# Tuning an antibody Fv against a YopX domain protein

The target is a YopX protein domain-containing protein from Lactobacillaceae.

Target sequence: MNYRNGRKINVGDILWAKAARWIVTDNYQMRLIGKEMEFTQTILPAFVEYVGNVHENPELLEADK

Starting Fv, numbered sequentially along each chain: VH: EVQLQESGPGLVKPGGSLSLSCAASGFTFSINRMSWVRQTPERGLEWVAYIKDDGTTSYAPSTVKGRFTVSRDNAKNTLYLQMNSLTSEDTAVYYCAAIVPGRGYYKFYWGQGTLVTVSS VL: DIQMTQSPASLSASVGDRVTITCRASENIYDFLAWYQQKPGKSPKLLVYNDNRLQEGVPSRFSGSGSGTDFSLTISSLQPEDFATYYCQHLLEEPWTFGSGTKLEIK

A model of the two together, with the target as the first chain:
Amino acid sequence: MNYRNGRKINVGDILWAKAARWIVTDNYQMRLIGKEMEFTQTILPAFVEYVGNVHENPELLEADK
Amino acid sequence: EVQLQESGPGLVKPGGSLSLSCAASGFTFSINRMSWVRQTPERGLEWVAYIKDDGTTSYAPSTVKGRFTVSRDNAKNTLYLQMNSLTSEDTAVYYCAAIVPGRGYYKFYWGQGTLVTVSS
Amino acid sequence: DIQMTQSPASLSASVGDRVTITCRASENIYDFLAWYQQKPGKSPKLLVYNDNRLQEGVPSRFSGSGSGTDFSLTISSLQPEDFATYYCQHLLEEPWTFGSGTKLEIK
Repeated sequence: MNYRNGRKINVGDILWAKAARWIVTDNYQMRLIGKEMEFTQTILPAFVEYVGNVHENPELLEADK
Repeated sequence: EVQLQESGPGLVKPGGSLSLSCAASGFTFSINRMSWVRQTPERGLEWVAYIKDDGTTSYAPSTVKGRFTVSRDNAKNTLYLQMNSLTSEDTAVYYCAAIVPGRGYYKFYWGQGTLVTVSS
Repeated sequence: DIQMTQSPASLSASVGDRVTITCRASENIYDFLAWYQQKPGKSPKLLVYNDNRLQEGVPSRFSGSGSGTDFSLTISSLQPEDFATYYCQHLLEEPWTFGSGTKLEIK
């Protein structure tokens, strides 16, 4: 499973899609980043944007109150 | 609490220019994407532009192509819109909007809006 | 650009009525659709995201449905506070265009 630019989608990647940030899970789905909700969706590779990963960009896991 | 405050209203003649600003608070501005959305008196909501946290921009090409420039200053928590070559069709209320995690899902937080009038 | 065709442009209904507003996308947007409510003098409020999910604090009489290109917002029992203009918006790719709006008037 690859991004539009041909790079591999990895577990722990942080995506932008559907006006939100998501984390790539072990089963190659995306889970909504936010403090009040756990919400998992299918990745449509053509419509997701890589914005970081959990190791290098922990600030992107921040949820505002 | 998330707050967005657009600069005050503007009156400009056709062909003129106007700069809008939006002061943001209550969220981490530097990691969140920002948008300008306008609402015309006879029409509904129109997306104008957005800007990523890294400064990369996108514009509504059929409406504002080449005349508007969006920018941000992450140190000042401020979003900007430079509007040039204005026509009467650009008369609208302009909203600053932020996409921020909220209860439930990500929310568009909206400013109160600022009226831009393009008139002779 | 993906165009969103919203209908009707206006609608009059009575308290207690079931009301349905439709939105059609010019190409497949999957489930990348949101619905907003805007009352006079106020900024828009998110009602439904991801096609059919209610935002927190939105009454359960609101529901979204559809997929692909054809979507609808239904109010199962119209209340006086539901007088507003309703917009759909796609979130597939920029530009994130809106429908033209439906003004709901209470008889």

All structures and changes in binding described here are computed predictions, not experimental observations.

## Trial 1

How would you characterise the effect of VH I31R/R33W on binding to the target?

Prediction: Strongly unfavourable, so the starting design remains the incumbent.

In CDR-H1, I31 rests against the target's helical E59 and L60, and its backbone hydrogen-bonds to target R21. VH R33 lies against target W16 and forms a salt bridge with target E49. The variant has no reliable pose. Tryptophan cannot keep that bridge, and the new arginine may repel R21, so either mutation could be responsible.

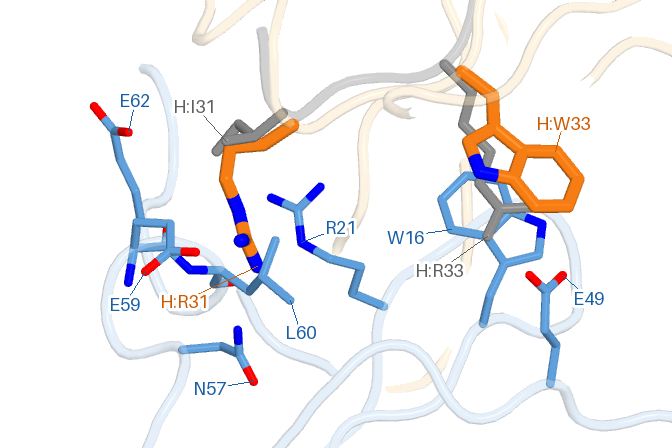
VH I31R/R33W overlaid on the earlier pose near target W16, R21, E49 and L60, with old side chains gray, new ones orange and target residues blue. Throughout, dashed lines are the polar contacts of just the one model drawn; the text follows the consensus of the predictions, so the two can differ.

## Trial 2

Relative to the incumbent, is VH G102F a tighter or a looser binder?

Prediction: Looser, and the mutation is dropped.

G102, in CDR-H3, has no stable contact with the target, and the variant's placement is uncertain. Glycine permits unusual backbone angles, so phenylalanine may disturb the loop in this setting, but the contacts offer no explanation.

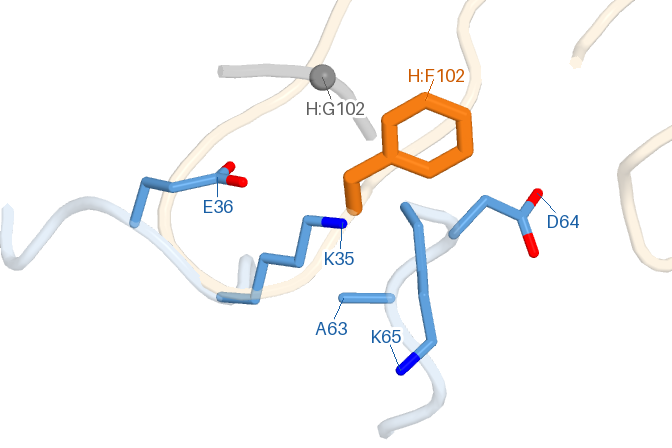
VH G102F overlaid on the earlier pose near target K35, E36 and D64.

## Trial 3

Where does VH R33Y land relative to the incumbent?

Prediction: Far below it, so R33 stays.

This time position 33 changes alone, and again no dependable pose emerges. Tyrosine could in principle lie against target W16, but it has no positive charge to offer E49. The lost salt bridge is a likely cause, and would also fit trial 1.

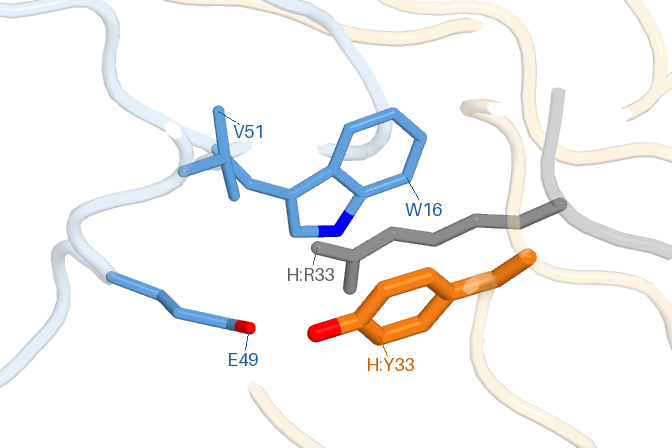
VH R33Y overlaid on the earlier pose near target W16, E49 and V51.

## Trial 4

Does VH I99F with VL N50S weaken or strengthen binding?

Prediction: It strengthens binding, and this variant becomes the incumbent.

In CDR-H3, F99 keeps isoleucine's contacts with target W16 and A19, using a larger hydrophobic surface. In CDR-L2, the shorter S50 retains asparagine's hydrogen bonds to target K18 and Q41 and its contact with F39.

The contacts change elsewhere. VL framework residue Y49 now lies against target K18 and hydrogen-bonds to its backbone, and VH P101 meets target I33, while VH Y105 leaves target W22. The Fv may be seated better, though neither mutation can be credited alone.

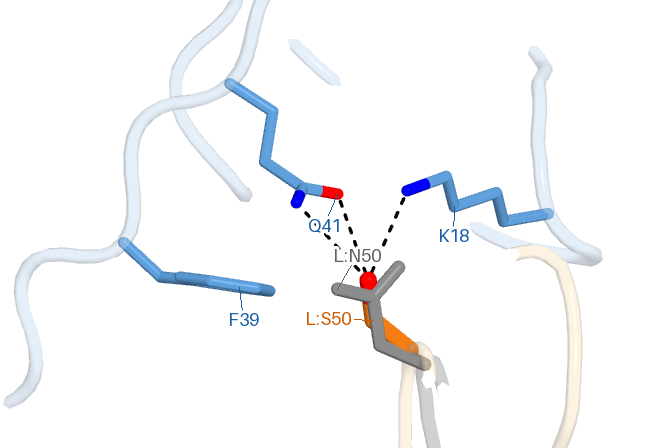
VL N50S beside target K18, F39 and Q41.

## Trial 5

What effect does VL S50Q have on binding?

Prediction: A very unfavourable one, and S50 is kept.

Serine hydrogen-bonds to target K18 and Q41 right beside F39, whereas the glutamine variant cannot be placed with confidence. Glutamine can form hydrogen bonds too, but it is longer than serine or asparagine, which suggests that this site has room only for a short polar side chain.

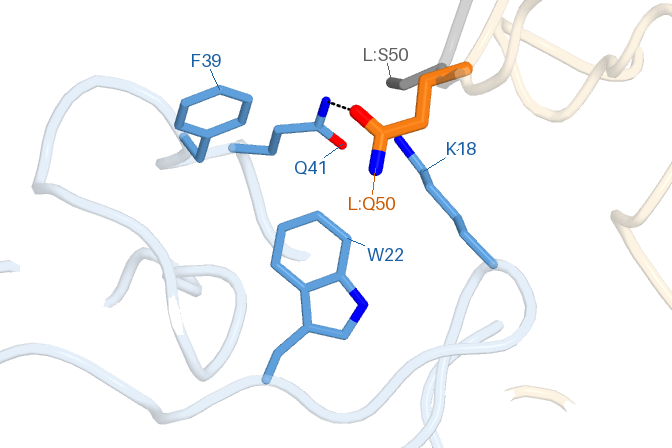
VL S50Q beside target K18, W22, F39 and Q41.

## Trial 6

Is VH R33G/R103N with VL Y49L a tighter or a looser binder than the incumbent?

Prediction: Much looser, and all three mutations are discarded.

Glycine strips away the side chain that pairs with target E49. Asparagine shortens CDR-H3 residue 103, which touches target K65 in the incumbent. Leucine removes the ring and hydroxyl of VL Y49, which nestles against target K18, W22 and F39. With no trustworthy pose the effects cannot be separated, though losing R33 could be enough.

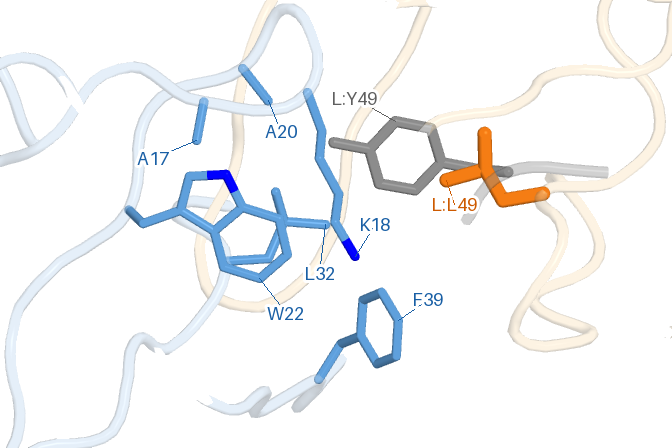
VL Y49L overlaid on the earlier pose near target K18, W22 and F39.

## Trial 7

Where does VL Y49A/L91E/L92G land against the incumbent?

Prediction: Far below it, leaving the incumbent unchanged.

Besides Y49, this trial replaces the CDR-L3 leucines: L91 touches target K18 and A19, and L92 touches target F47. The variant's pose is unresolved. Alanine and glycine give up much nonpolar surface, and any attraction between glutamate and K18 apparently fails to compensate.

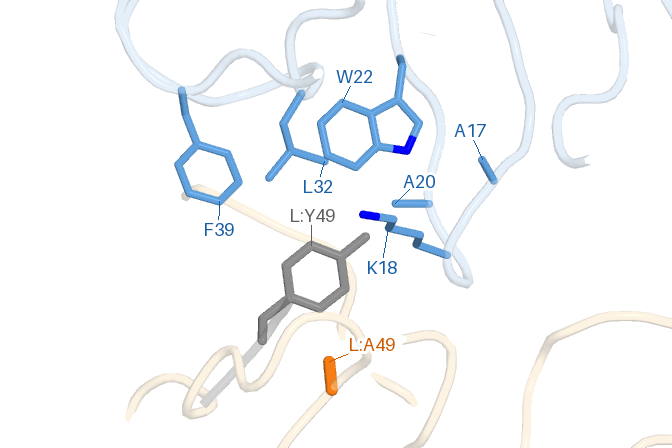
VL Y49A beside target K18, W22 and F39.

## Trial 8

Does VL Y49N/R53Y/L91F weaken or strengthen binding?

Prediction: It weakens binding, and the incumbent stands.

N49 makes none of tyrosine's steady contacts, and neighbouring VL S50 loses its hold on target K18, F39 and Q41. F91 only grazes target K18 and no longer meets A19. In CDR-L2, Y53 touches target F39 just as arginine does. The Y49 ring may help organise this patch, although it is not changed alone.

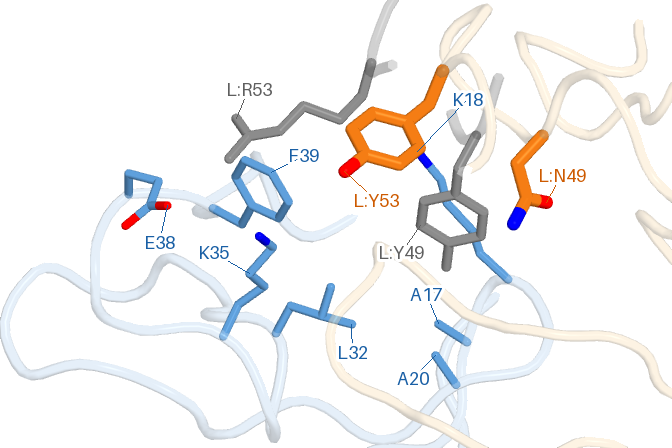
VL Y49N/R53Y beside target K18, L32 and F39.

## Trial 9

How would you describe the effect of VH D53E on binding?

Prediction: Favourable, making this the new incumbent.

In CDR-H2, aspartate has no steady partner on the target. Glutamate keeps the charge and reaches slightly farther, just brushing target V51. Meanwhile, VH Y106 gains contact with target L32, and VH F99 loses W16. These small shifts do not clearly explain the predicted gain.

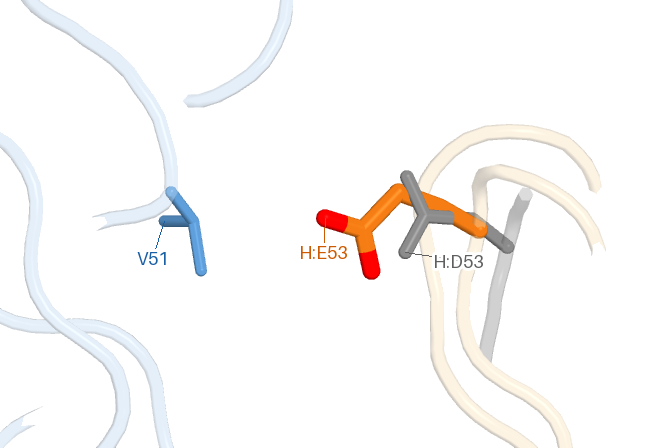
VH D53E beside target V51.

## Trial 10

Compared with the incumbent, does VH T28H bind more tightly or more loosely?

Prediction: Neither; affinity is about the same, and T28 stays.

Histidine preserves threonine's hydrogen bond from CDR-H1 to target E62, while VL E93 slips away from target F47. Either side chain can donate a hydrogen bond to a carboxylate, which may be all this position needs.

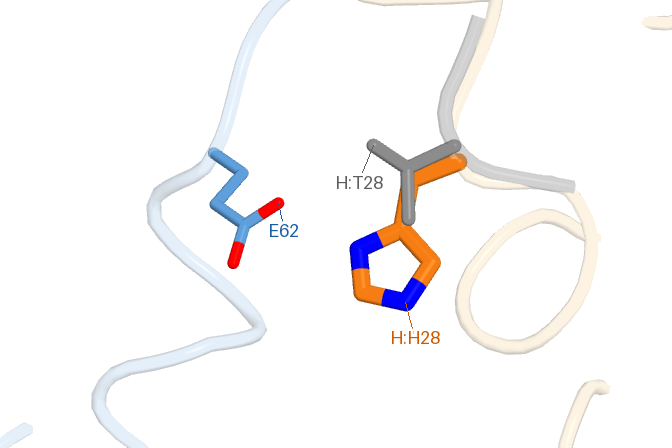
VH T28H beside target E62.

## Trial 11

Where does VH R103I with VL R53I land relative to the incumbent?

Prediction: Below it, so the pair is set aside.

In the incumbent, VH R103 forms a salt bridge with target E36 but also sits near the like charge of K35. I103 instead touches target K65 and makes a backbone hydrogen bond with D64. VH G102 and G104 lose their backbone bonds to target K35, and VL D31 loses its hydrogen bond to target Q41. VL I53 still meets target F39.

The new contacts may not repay those lost, but either mutation could carry the cost.

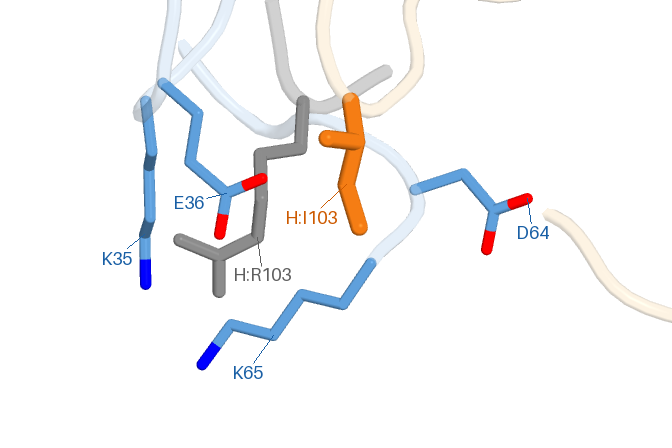
VH R103I beside target K35, E36, D64 and K65.

## Trial 12

Does VH G102F/R103I/Y109L weaken or strengthen binding?

Prediction: It strengthens binding, and all three mutations enter the incumbent.

The tip of CDR-H3 trades target K35 and E36 for the target's C-terminal tail. F102 lies against D64, while I103 touches A63 and K65 and bonds backbone to backbone with D64. L109 gives up tyrosine's faint contact with D64, and VH T28 now hydrogen-bonds to that residue. VH I31 loses target E59 and swaps its backbone bond to R21 for packing, and VH P101 leaves target A63.

G102F and R103I each appear in an earlier variant predicted to bind more weakly. They may need each other to settle against the tail, though Y109L and the changed background could also matter.

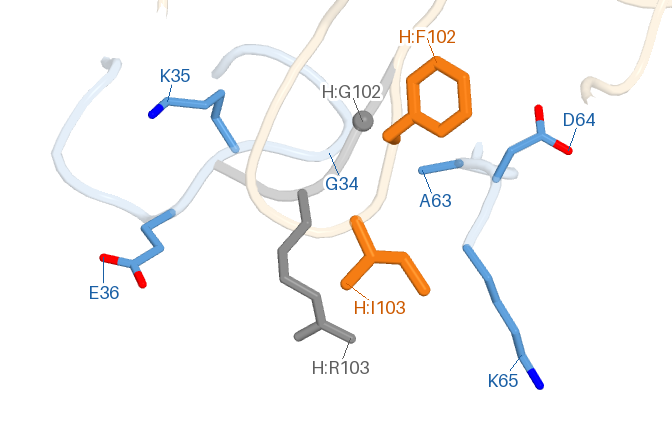
VH G102F/R103I beside target K35, E36, A63, D64 and K65.

## Trial 13

What is the effect of VH I31V/N32S on binding?

Prediction: Strongly unfavourable, and neither mutation is kept.

Both CDR-H1 side chains get shorter. V31 loses target L60 and hardly reaches R21, while S32 loses asparagine's hydrogen bond to R21. CDR-H3 shifts too: F99 leaves target A20 and L32, and P101 moves from target I33 to R21. I103 gains contact with target E62, and G104 a backbone bond with target I33, apparently without making up the loss. Reaching R21 and L60 seems to require the longer side chains.

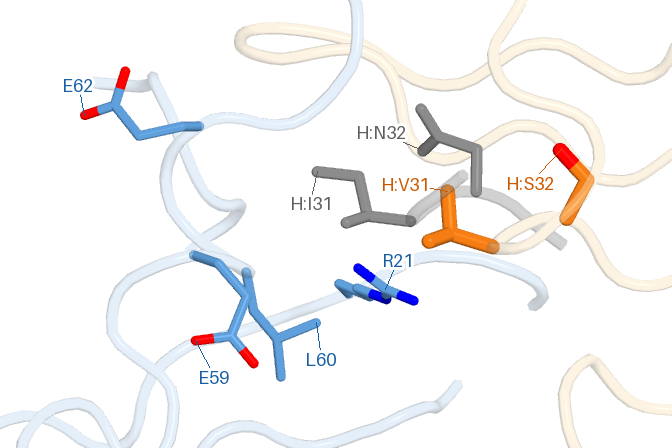
VH I31V/N32S beside target R21, E59 and L60.

## Trial 14

Is VH I103Q a tighter or a looser binder than the incumbent?

Prediction: Looser, so I103 remains.

Glutamine still touches target K65 but loses both the contact with A63 and the backbone hydrogen bond to D64. Branched, nonpolar isoleucine probably holds this version of the loop against the tail better than a flexible polar side chain does.

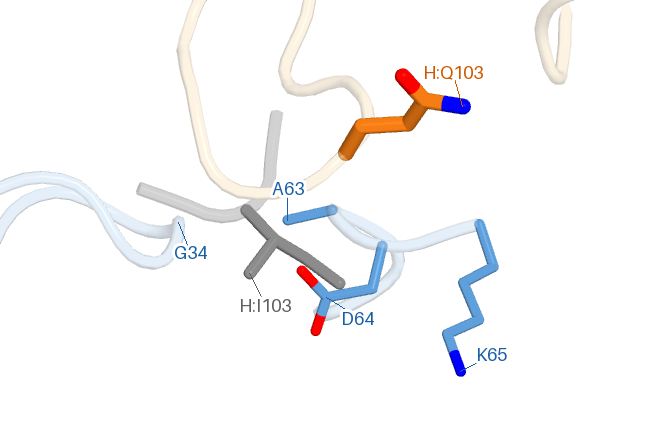
VH I103Q beside target A63, D64 and K65.

## Trial 15

Where does VL R53Y land relative to the incumbent?

Prediction: About on par, and R53 is retained.

Tyrosine, like arginine, lies against target F39, so the positive charge seems dispensable. This suggests that the predicted loss in trial 8 comes from Y49N or L91F, although the background has since changed.

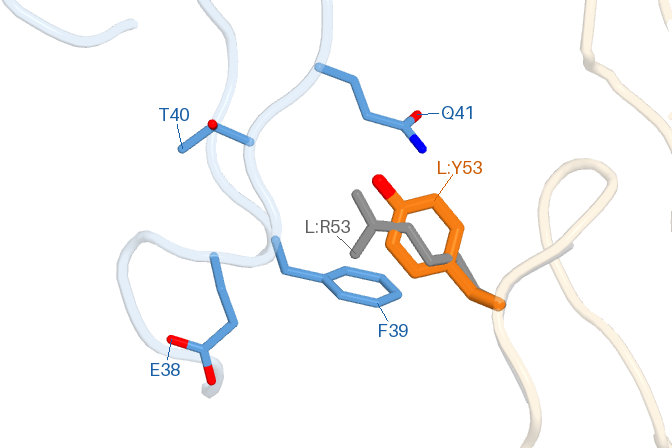
VL R53Y beside target E38, F39 and Q41.

## The final design and what the target wants

The best design comes from trial 12 and carries VH D53E/I99F/G102F/R103I/Y109L with VL N50S. It has a confidently modelled interface and is predicted to bind far better than the start.

Final sequence: VH: EVQLQESGPGLVKPGGSLSLSCAASGFTFSINRMSWVRQTPERGLEWVAYIKEDGTTSYAPSTVKGRFTVSRDNAKNTLYLQMNSLTSEDTAVYYCAAFVPFIGYYKFLWGQGTLVTVSS VL: DIQMTQSPASLSASVGDRVTITCRASENIYDFLAWYQQKPGKSPKLLVYSDNRLQEGVPSRFSGSGSGTDFSLTISSLQPEDFATYYCQHLLEEPWTFGSGTKLEIK

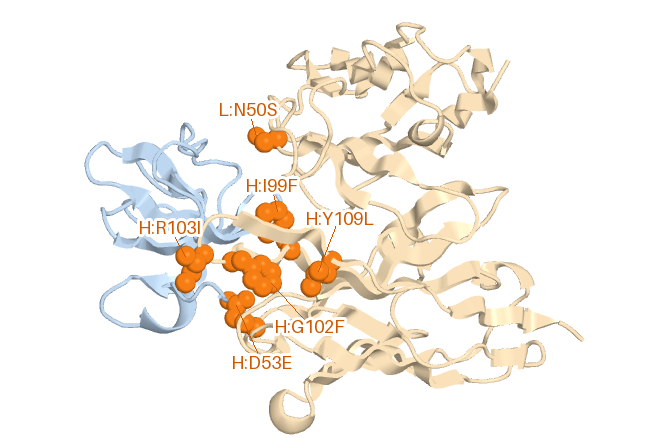
The final complex, with the target pale blue, the binder pale orange and side chains that differ from the start as orange spheres.

On the VH side, the predictions favor positive charge facing target E49, supplied by R33 and K52. They favor I31 and N32 to reach target R21 and L60, and a hydrogen-bond donor at position 28. CDR-H3 does best with F99 against target A19, A20 and L32, and with F102 and I103 along the tail, in a combination that includes L109. Glutamate is preferred to aspartate at VH 53, for unclear reasons.

On the VL side, they favor aromatic Y49 against target K18, W22 and F39, with a short polar residue at 50 bonding to K18 and Q41. VL Y30, F32 and L92 cover the target's hydrophobic L44 and F47 patch, and VL L91 touches target K18. VL D31 and E93 pair with target K18 and R4, though neither is varied here.

The predictions argue against replacing VH R33, shortening VH 31 and 32 together, or placing glutamine at VL 50 or VH 103. Every variant lacking VL Y49 also fares worse, though always alongside other mutations. At the tip of CDR-H3, they favor judging mutations in combination, because a residue that scores poorly alone can belong to the best design.